Substitutions in a minibinder designed against Coq4

The target is the coenzyme Q (ubiquinone) biosynthesis protein Coq4 from Hymenobacter.

Target sequence: MHKDSPVALNAYQRLVRKIVAHAETSFLIPLFWWFYGARPSATPMLYLSGLPVGTLGRAVADGLHCHGFQLIPNYENHDLKHALLGYGMTPEEELRMQAFMLGNGNRSPTCFGALLFAVLMPELWANLLVHYRQGKLVSPVFRWSLVDYAAKDLENLRQEIGLYAARNQQKVRILQPLVASAVSIS

Starting binder, 70 residues: MSKKEKKKKKKKRRNEYYDAHEKWFVTKVHYHAEEEAGDDPELAARLKKEAEKMKKEMRKRFPDLDDDDD

In silico complex, binder last:
Amino acid sequence: MHKDSPVALNAYQRLVRKIVAHAETSFLIPLFWWFYGARPSATPMLYLSGLPVGTLGRAVADGLHCHGFQLIPNYENHDLKHALLGYGMTPEEELRMQAFMLGNGNRSPTCFGALLFAVLMPELWANLLVHYRQGKLVSPVFRWSLVDYAAKDLENLRQEIGLYAARNQQKVRILQPLVASAVSIS
Amino acid sequence: MSKKEKKKKKKKRRNEYYDAHEKWFVTKVHYHAEEEAGDDPELAARLKKEAEKMKKEMRKRFPDLDDDDD
């Protein structure tokens, strides 16, 4: 009896994921630290870890801890988006989050720079479009700051920005003609 | 000043900024946590003023490091 046989990554796709993950951790992140001179924020990380379970700040701290990452000054707003939007830390999840943020209104060079890695992963392009469209439907969060929202309840924030409604609408849209959904946007 | 002394002075200044940033971060989050709880409005008001003072001081002392762009 065969187990479920979903389309597995081929050797090329596995290699690309390893290269991108390695570049992010061994080259781009250390290069970013070198260029900006960043130092891990131990005291803020500890403070966030003490916030009540269910807050955005606690979710950020727990996510960073789970992956062995550190909170970096002036990079906290990137970590905010991972926790708020529920995107993981893999290269494909990072691309999905950046596509979401492009739809949400982020026009930074770092957003476009990260999305250039999508050229190496053409199998993701249709999925990236789905996340881009979700971002267009969600209230703008691209300018949020972690310090302003850390103490707030994560699920309340997700409801307030319309995250679940946007994701549900995309599920229904997949079952309906694409043209109708595209025309509805102002 | 030698190249080594310039690099050491620049690193020391950067660490002073990060120390200030950490204190500001904790104070600002603390303010919002007190505001959410609603138990002590006078403490929340003091924390808000303190965080604003810290941010102004950081922008004044470290204008090249304190990126206030959203």

All structures and binding effects described here are computed, and none has been measured.

The first trial is E22L/K28R/V29S/E36L, and bearing these substitutions the binder is predicted to bind far less strongly than the starting design. In that design's first helix, Glu22 and Glu36 form salt bridges with the target's Arg39 and Lys152, Lys28 lies against target Val147, and Val29 meets target Tyr47, Val147 and Ala150. The variant cannot be placed reliably, so its contacts are unknown. Leucine cannot make either salt bridge and serine offers little nonpolar surface, so several losses probably add up.

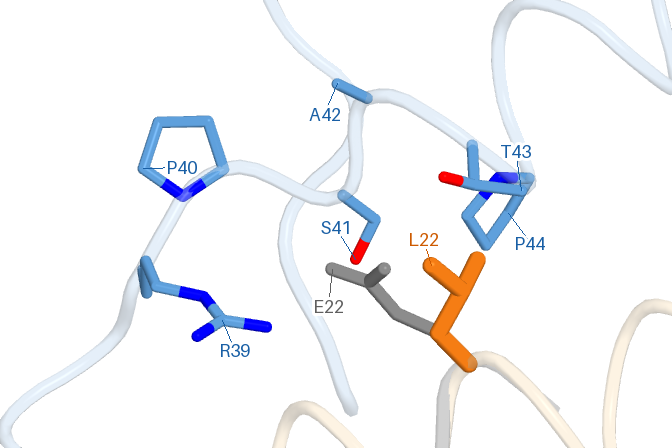
E22L laid onto the starting pose near target Arg39, Ser41 and Pro44, with the old side chain gray, the new one orange and target residues blue. The close-ups each come from a single predicted structure, whose polar contacts are dashed; some don't hold up in repeat predictions, and the text doesn't count them.

Next comes Y18Q/E22V, whose predicted effect on binding is detrimental. The binder's Tyr18 hydrogen-bonds to the target backbone from Tyr36 to Ala38 and rests against Gly37, Ala38, Arg39 and Pro73. Glutamine keeps only the contacts with Ala38 and Pro73. Val22 reaches target Thr43 and Pro44 but gives up the salt bridge. Binder Asn15 gains a hydrogen bond to Arg39, apparently too little to replace a ring and a charge.

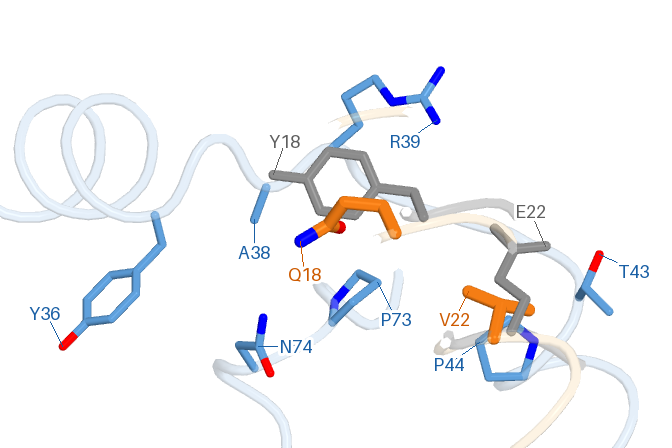
Y18Q/E22V with target Ala38, Arg39, Thr43, Pro44 and Pro73.

Set against the running best, still the starting design, K8E/E22D is indistinguishable in predicted binding. Binder position 8 stays clear of the target with either charge. The shorter Asp22 keeps the salt bridge to target Arg39 and adds a hydrogen bond to Ser41, while binder Arg14 and Tyr18 slip off target Gly37. Aspartate appears to be an adequate acid here, but neither substitution is kept.

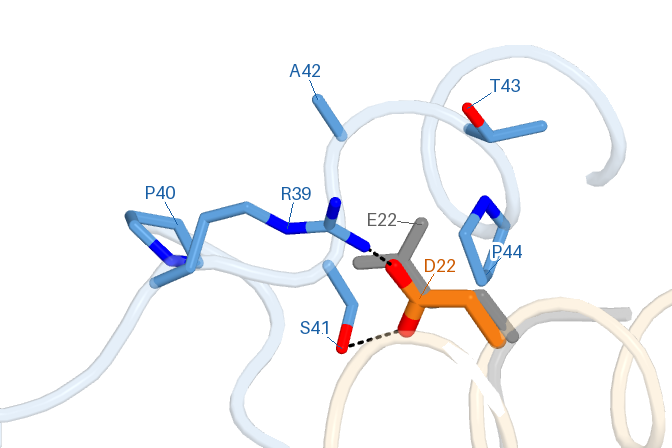
E22D with target Arg39, Ser41 and Pro44.

Once R14K/Y18H/E22Q/F25Y is introduced, the design is expected to be a much weaker binder. No dependable complex emerges, so only the old contacts offer clues. Binder Phe25 sits among target Pro44, Leu48, Glu76, Leu146 and Val147, a mostly nonpolar patch that may not accommodate a hydroxyl. Gln22 also removes a charge facing target Arg39, and His18 shrinks the ring beside it, so the cause cannot be assigned.

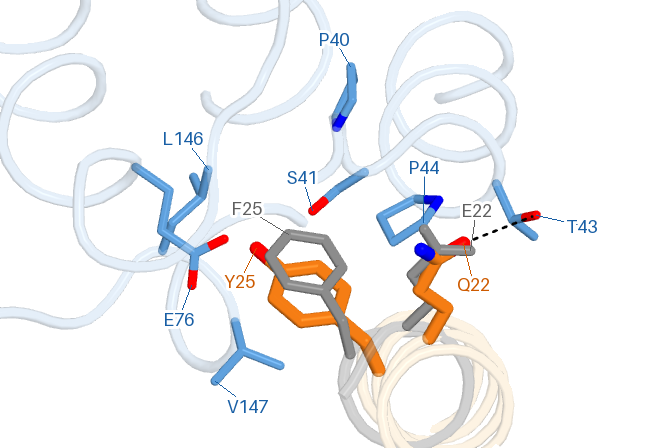
F25Y and E22Q with target Ser41, Pro44, Glu76, Leu146 and Val147.

Binding-wise, the Y18I/E22D/V29F/L65M variant is predicted to be essentially unchanged. Ile18 trades the tyrosine's contacts for one with target Phe35, and Asp22 again engages Arg39 and Ser41. Phe29 keeps target Tyr47 and reaches Leu51 but leaves Val147 and Ala150. In the binder's loop, Met65 meets target Trp34 and hydrogen-bonds through its backbone to Asn74. Gains and losses seem to balance, suggesting that Tyr18 can be spared when other contacts compensate. The starting design remains the running best.

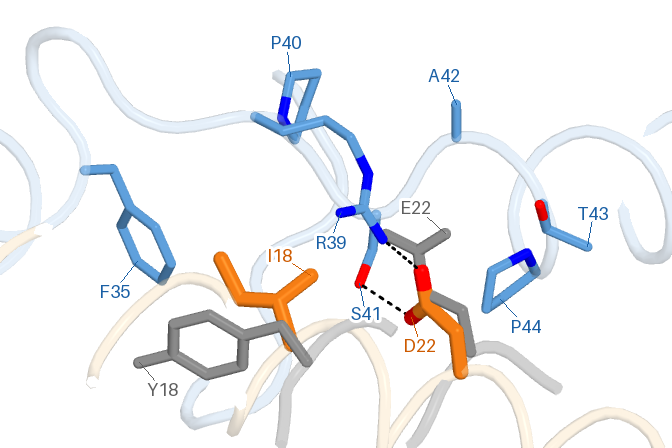
Y18I and E22D with target Phe35, Arg39, Ser41 and Pro44.

Bearing F25L/L65I, the binder is predicted to hold the target far less strongly, and its position on the target becomes uncertain. Binder Leu65 only grazes target Asn74, whereas Phe25 is deeply engaged, which makes F25L the likelier cause, though it is not tested alone. Leucine is hydrophobic but may be too small to span the patch from target Pro44 to Val147.

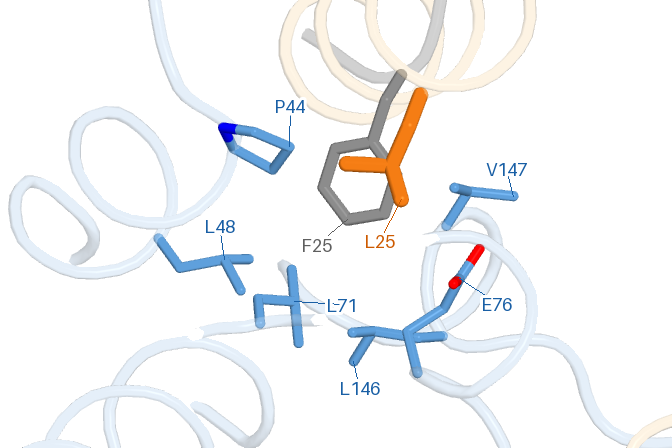
F25L with target Pro44, Leu48, Leu146 and Val147.

The computed effect of R14E/E22Y/V26I/H32V on binding is strongly detrimental. In the running best, Arg14 touches target Gly37, Val26 fits against Thr43, Pro44 and Tyr47, and His32 hydrogen-bonds to Asp148. The variant has no trustworthy bound arrangement to inspect. Valine cannot make the histidine's hydrogen bond, and tyrosine replaces the acid at binder position 22 with an uncharged, bulky ring, so either could contribute.

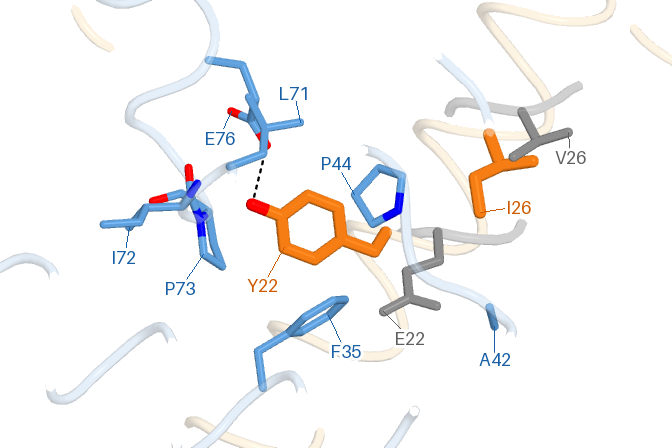
E22Y and V26I with target Ala42, Pro44, Pro73 and Glu76.

When E22D/K28H is set against the running best, its predicted binding is superior. Asp22 once more pairs with target Arg39 and hydrogen-bonds to Ser41. His28 preserves the lysine's contact with target Val147 and adds a hydrogen bond to Asp148, so it serves both a nonpolar residue and the acid next door. Since E22D brought no net gain in other company, His28 may be the difference, but it is not isolated. Both substitutions are carried forward.

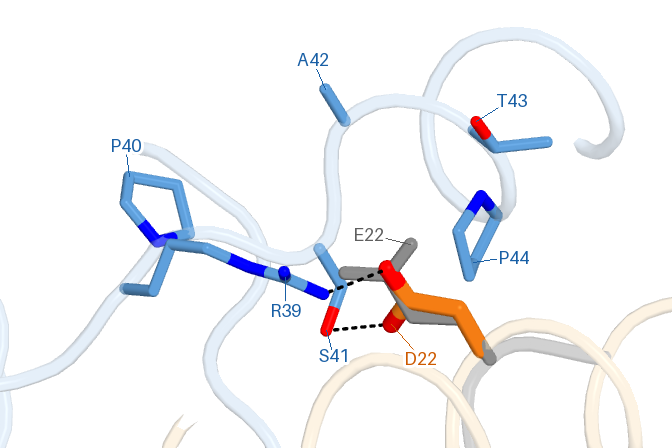
E22D with target Arg39, Ser41, Thr43 and Pro44.

Once Y18W/D22N/A33L/E36D is added, the design becomes a far weaker binder in the prediction. Asn22 is nearly the shape of aspartate, yet it loses target Arg39 and Ser41 and keeps only Pro44, which suggests that the charge matters. Trp18 exchanges target Ala38 and Arg39 for Trp34. At the helix's other end, Leu33 gains contact with target Tyr47, Leu51 and Ala151, and Asp36 retains the Lys152 salt bridge but fits less closely. The retreat from Arg39 is a plausible cause.

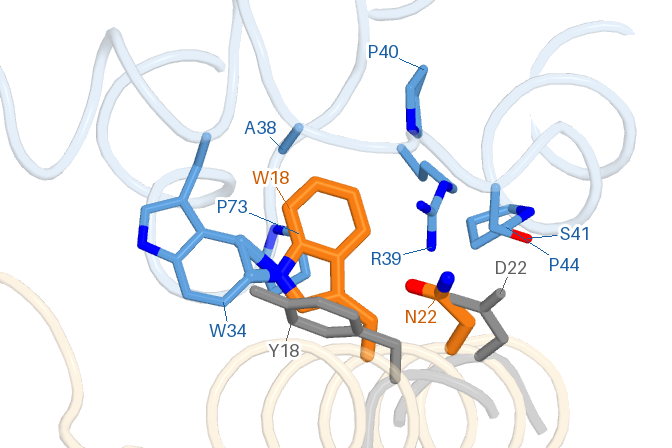
Y18W and D22N with target Trp34, Arg39, Ser41 and Pro44.

Binding-wise, the F25M/A33L variant is predicted to be severely impaired. Met25 reaches much the same target residues as phenylalanine, with Leu71 in place of Leu48, and Leu33 again meets Tyr47, Leu51 and Ala151. Elsewhere, binder Val26 loses target Thr43 and Pro44, and Tyr18 loses Arg39. The contacts hardly explain so large a drop. A flexible chain may seat less well than a rigid ring, or the bulk of Leu33 may shift the helix.

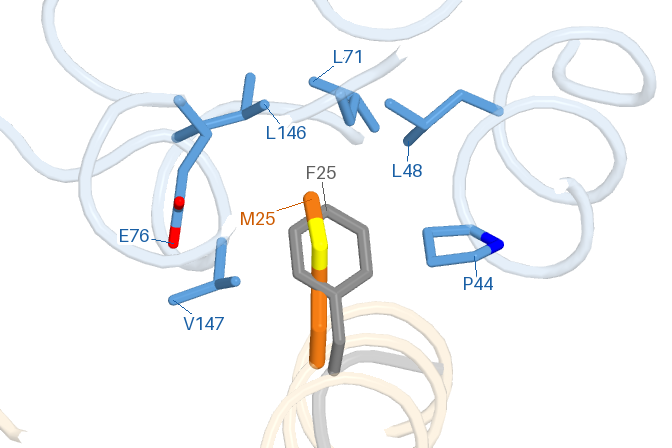
F25M with target Pro44, Leu48, Leu71, Leu146 and Val147.

With N15R/Y17I/Y18E/W24F, the binder is expected to bind much less strongly. Arg15 puts a positive charge close to the target's Arg39. Ile17 loses the tyrosine's hydrogen bond to target Asn74, Phe24 no longer reaches Val147 as tryptophan did, and Glu18 only brushes Arg39, despite its complementary charge. Repulsion and the loss of large aromatic surfaces probably act together.

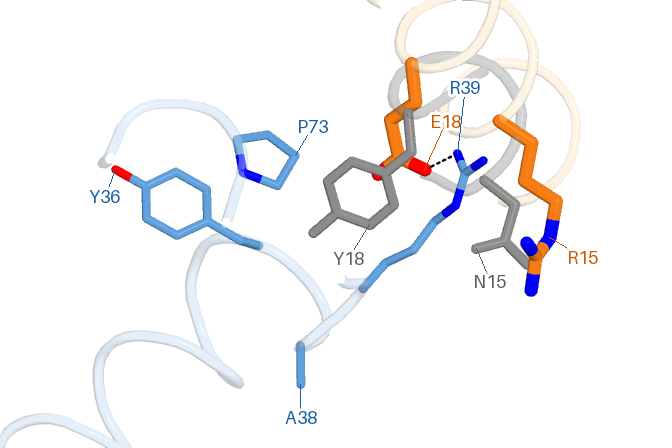
Y18E and N15R with target Tyr36, Ala38, Arg39 and Pro73.

The predicted effect of N15E/H21W/E34L/D69N on binding is favorable. Where asparagine made only glancing contact, Glu15 forms a salt bridge with target Arg39. Trp21 gives up the histidine's hydrogen bond to target Glu76 but spreads across Ser41, Pro44, Pro73 and Glu76, its broad face well suited to proline rings. Asn69 makes a backbone-to-backbone hydrogen bond with target Asn74, while Leu34 stays off the interface. The credit cannot be divided, and all four substitutions enter the running best.

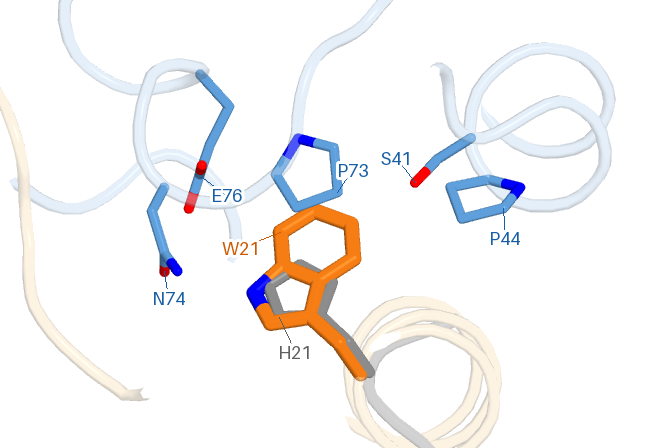
H21W with target Ser41, Pro44, Pro73 and Glu76.

Compared with that running best, R14K/E36Q/L65I/N69D shows inferior predicted binding. Gln36 still lies against target Ala151 and Lys152 but cannot form the salt bridge, and Lys14 has only a slight hold on Gly37. In the binder's loop, positions 65 and 69 both lose their backbone hydrogen bonds to target Asn74. Because these are main-chain bonds, the new side chains presumably act by changing how the loop lies.

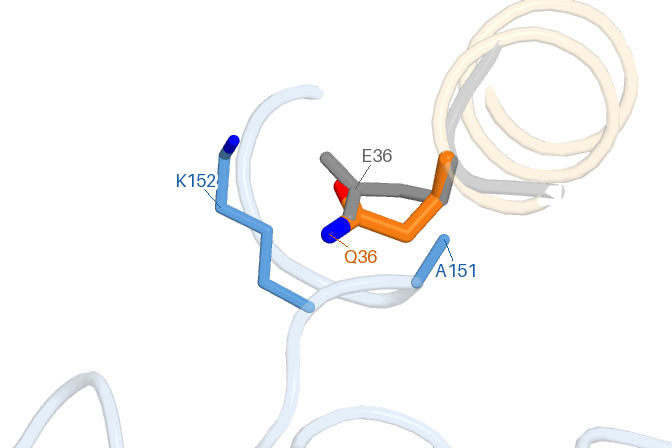
E36Q with target Ala151 and Lys152.

Once Y18F/V26F/A33E/D68Q is introduced, the model gives a weaker binder. Phe18 keeps most of the tyrosine's target neighbors but loses Gly37 and the backbone hydrogen bond to Arg39. Phe26 meets the same target residues as valine, while Glu33 and Gln68 add hydrogen bonds to target Tyr47 and Glu76. However, binder Asp19 and Asp22 both lose their salt bridges to Arg39. New contacts elsewhere seem unable to pay for disturbing that cluster.

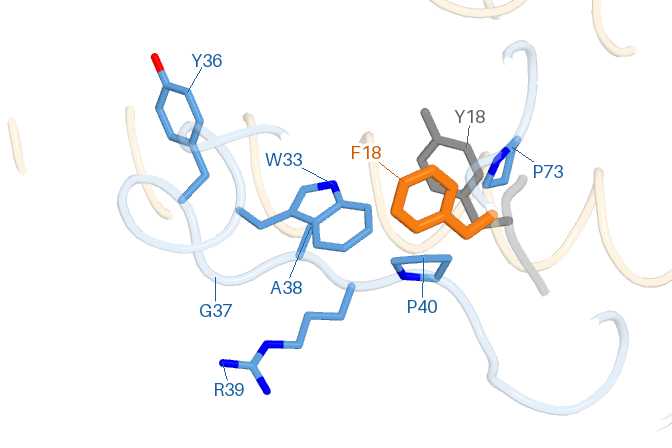
Y18F with target Gly37, Ala38, Arg39, Pro40 and Pro73.

Binding-wise, the E15I/D22E/H32Q/E36H variant is predicted to be impaired. Ile15 cannot pair with target Arg39, and Glu22, although still acidic, now hydrogen-bonds to Ser41 and Thr43 instead. Binder Tyr18 also comes away from Arg39. Gln32 stays against target Asp148, but His36 loses the Lys152 salt bridge. Weakened charge pairing at both ends of the binding helix is the likely explanation, and the running best stands.

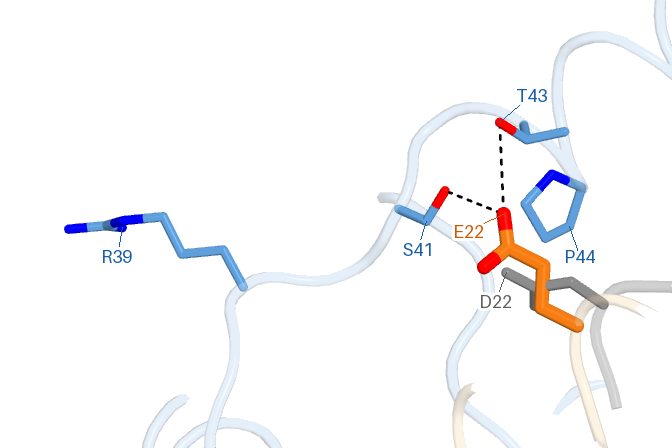
D22E with target Arg39, Ser41, Thr43 and Pro44.

The best design overall carries N15E/H21W/E22D/K28H/E34L/D69N. It is predicted to bind better than the start, with a confidently modelled interface.

Final binder: MSKKEKKKKKKKRREEYYDAWDKWFVTHVHYHALEEAGDDPELAARLKKEAEKMKKEMRKRFPDLDDDND

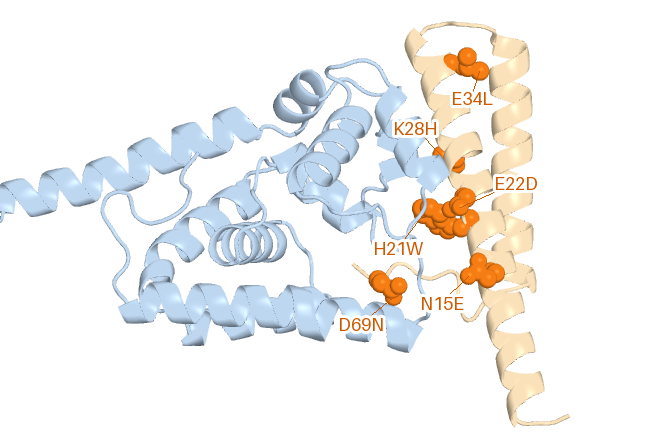
The final complex, with the target pale blue, the binder pale orange and side chains that differ from the start as orange spheres.

Against this target, the predictions favor a helix with acids at both ends of its binding face and aromatic and nonpolar side chains between them. Binder Glu15, Asp19 and Asp22 gather around target Arg39, and Glu36 pairs with Lys152. Between them, the favored residues are Tyr18 against the target's Gly37 to Arg39 loop, Trp21 across Pro44 and Pro73, and Phe25 in the patch formed by Leu48, Leu71, Leu146 and Val147. Binder Trp24, Val26 and Val29 extend this surface over target Val147 and Tyr47, and histidines at 28 and 32 suit Asp148. Binder Tyr17 and the backbone of the terminal loop hold target Asn74, while Asp70 reaches His78 and Lys81.

The predictions disfavor an uncharged residue at binder position 22, a positive one at 15, any of the tested replacements for Phe25, and changes that draw the binder away from target Arg39 or Lys152. Each of these was tried alongside other substitutions, so the overall pattern is firmer than the verdict on any one residue.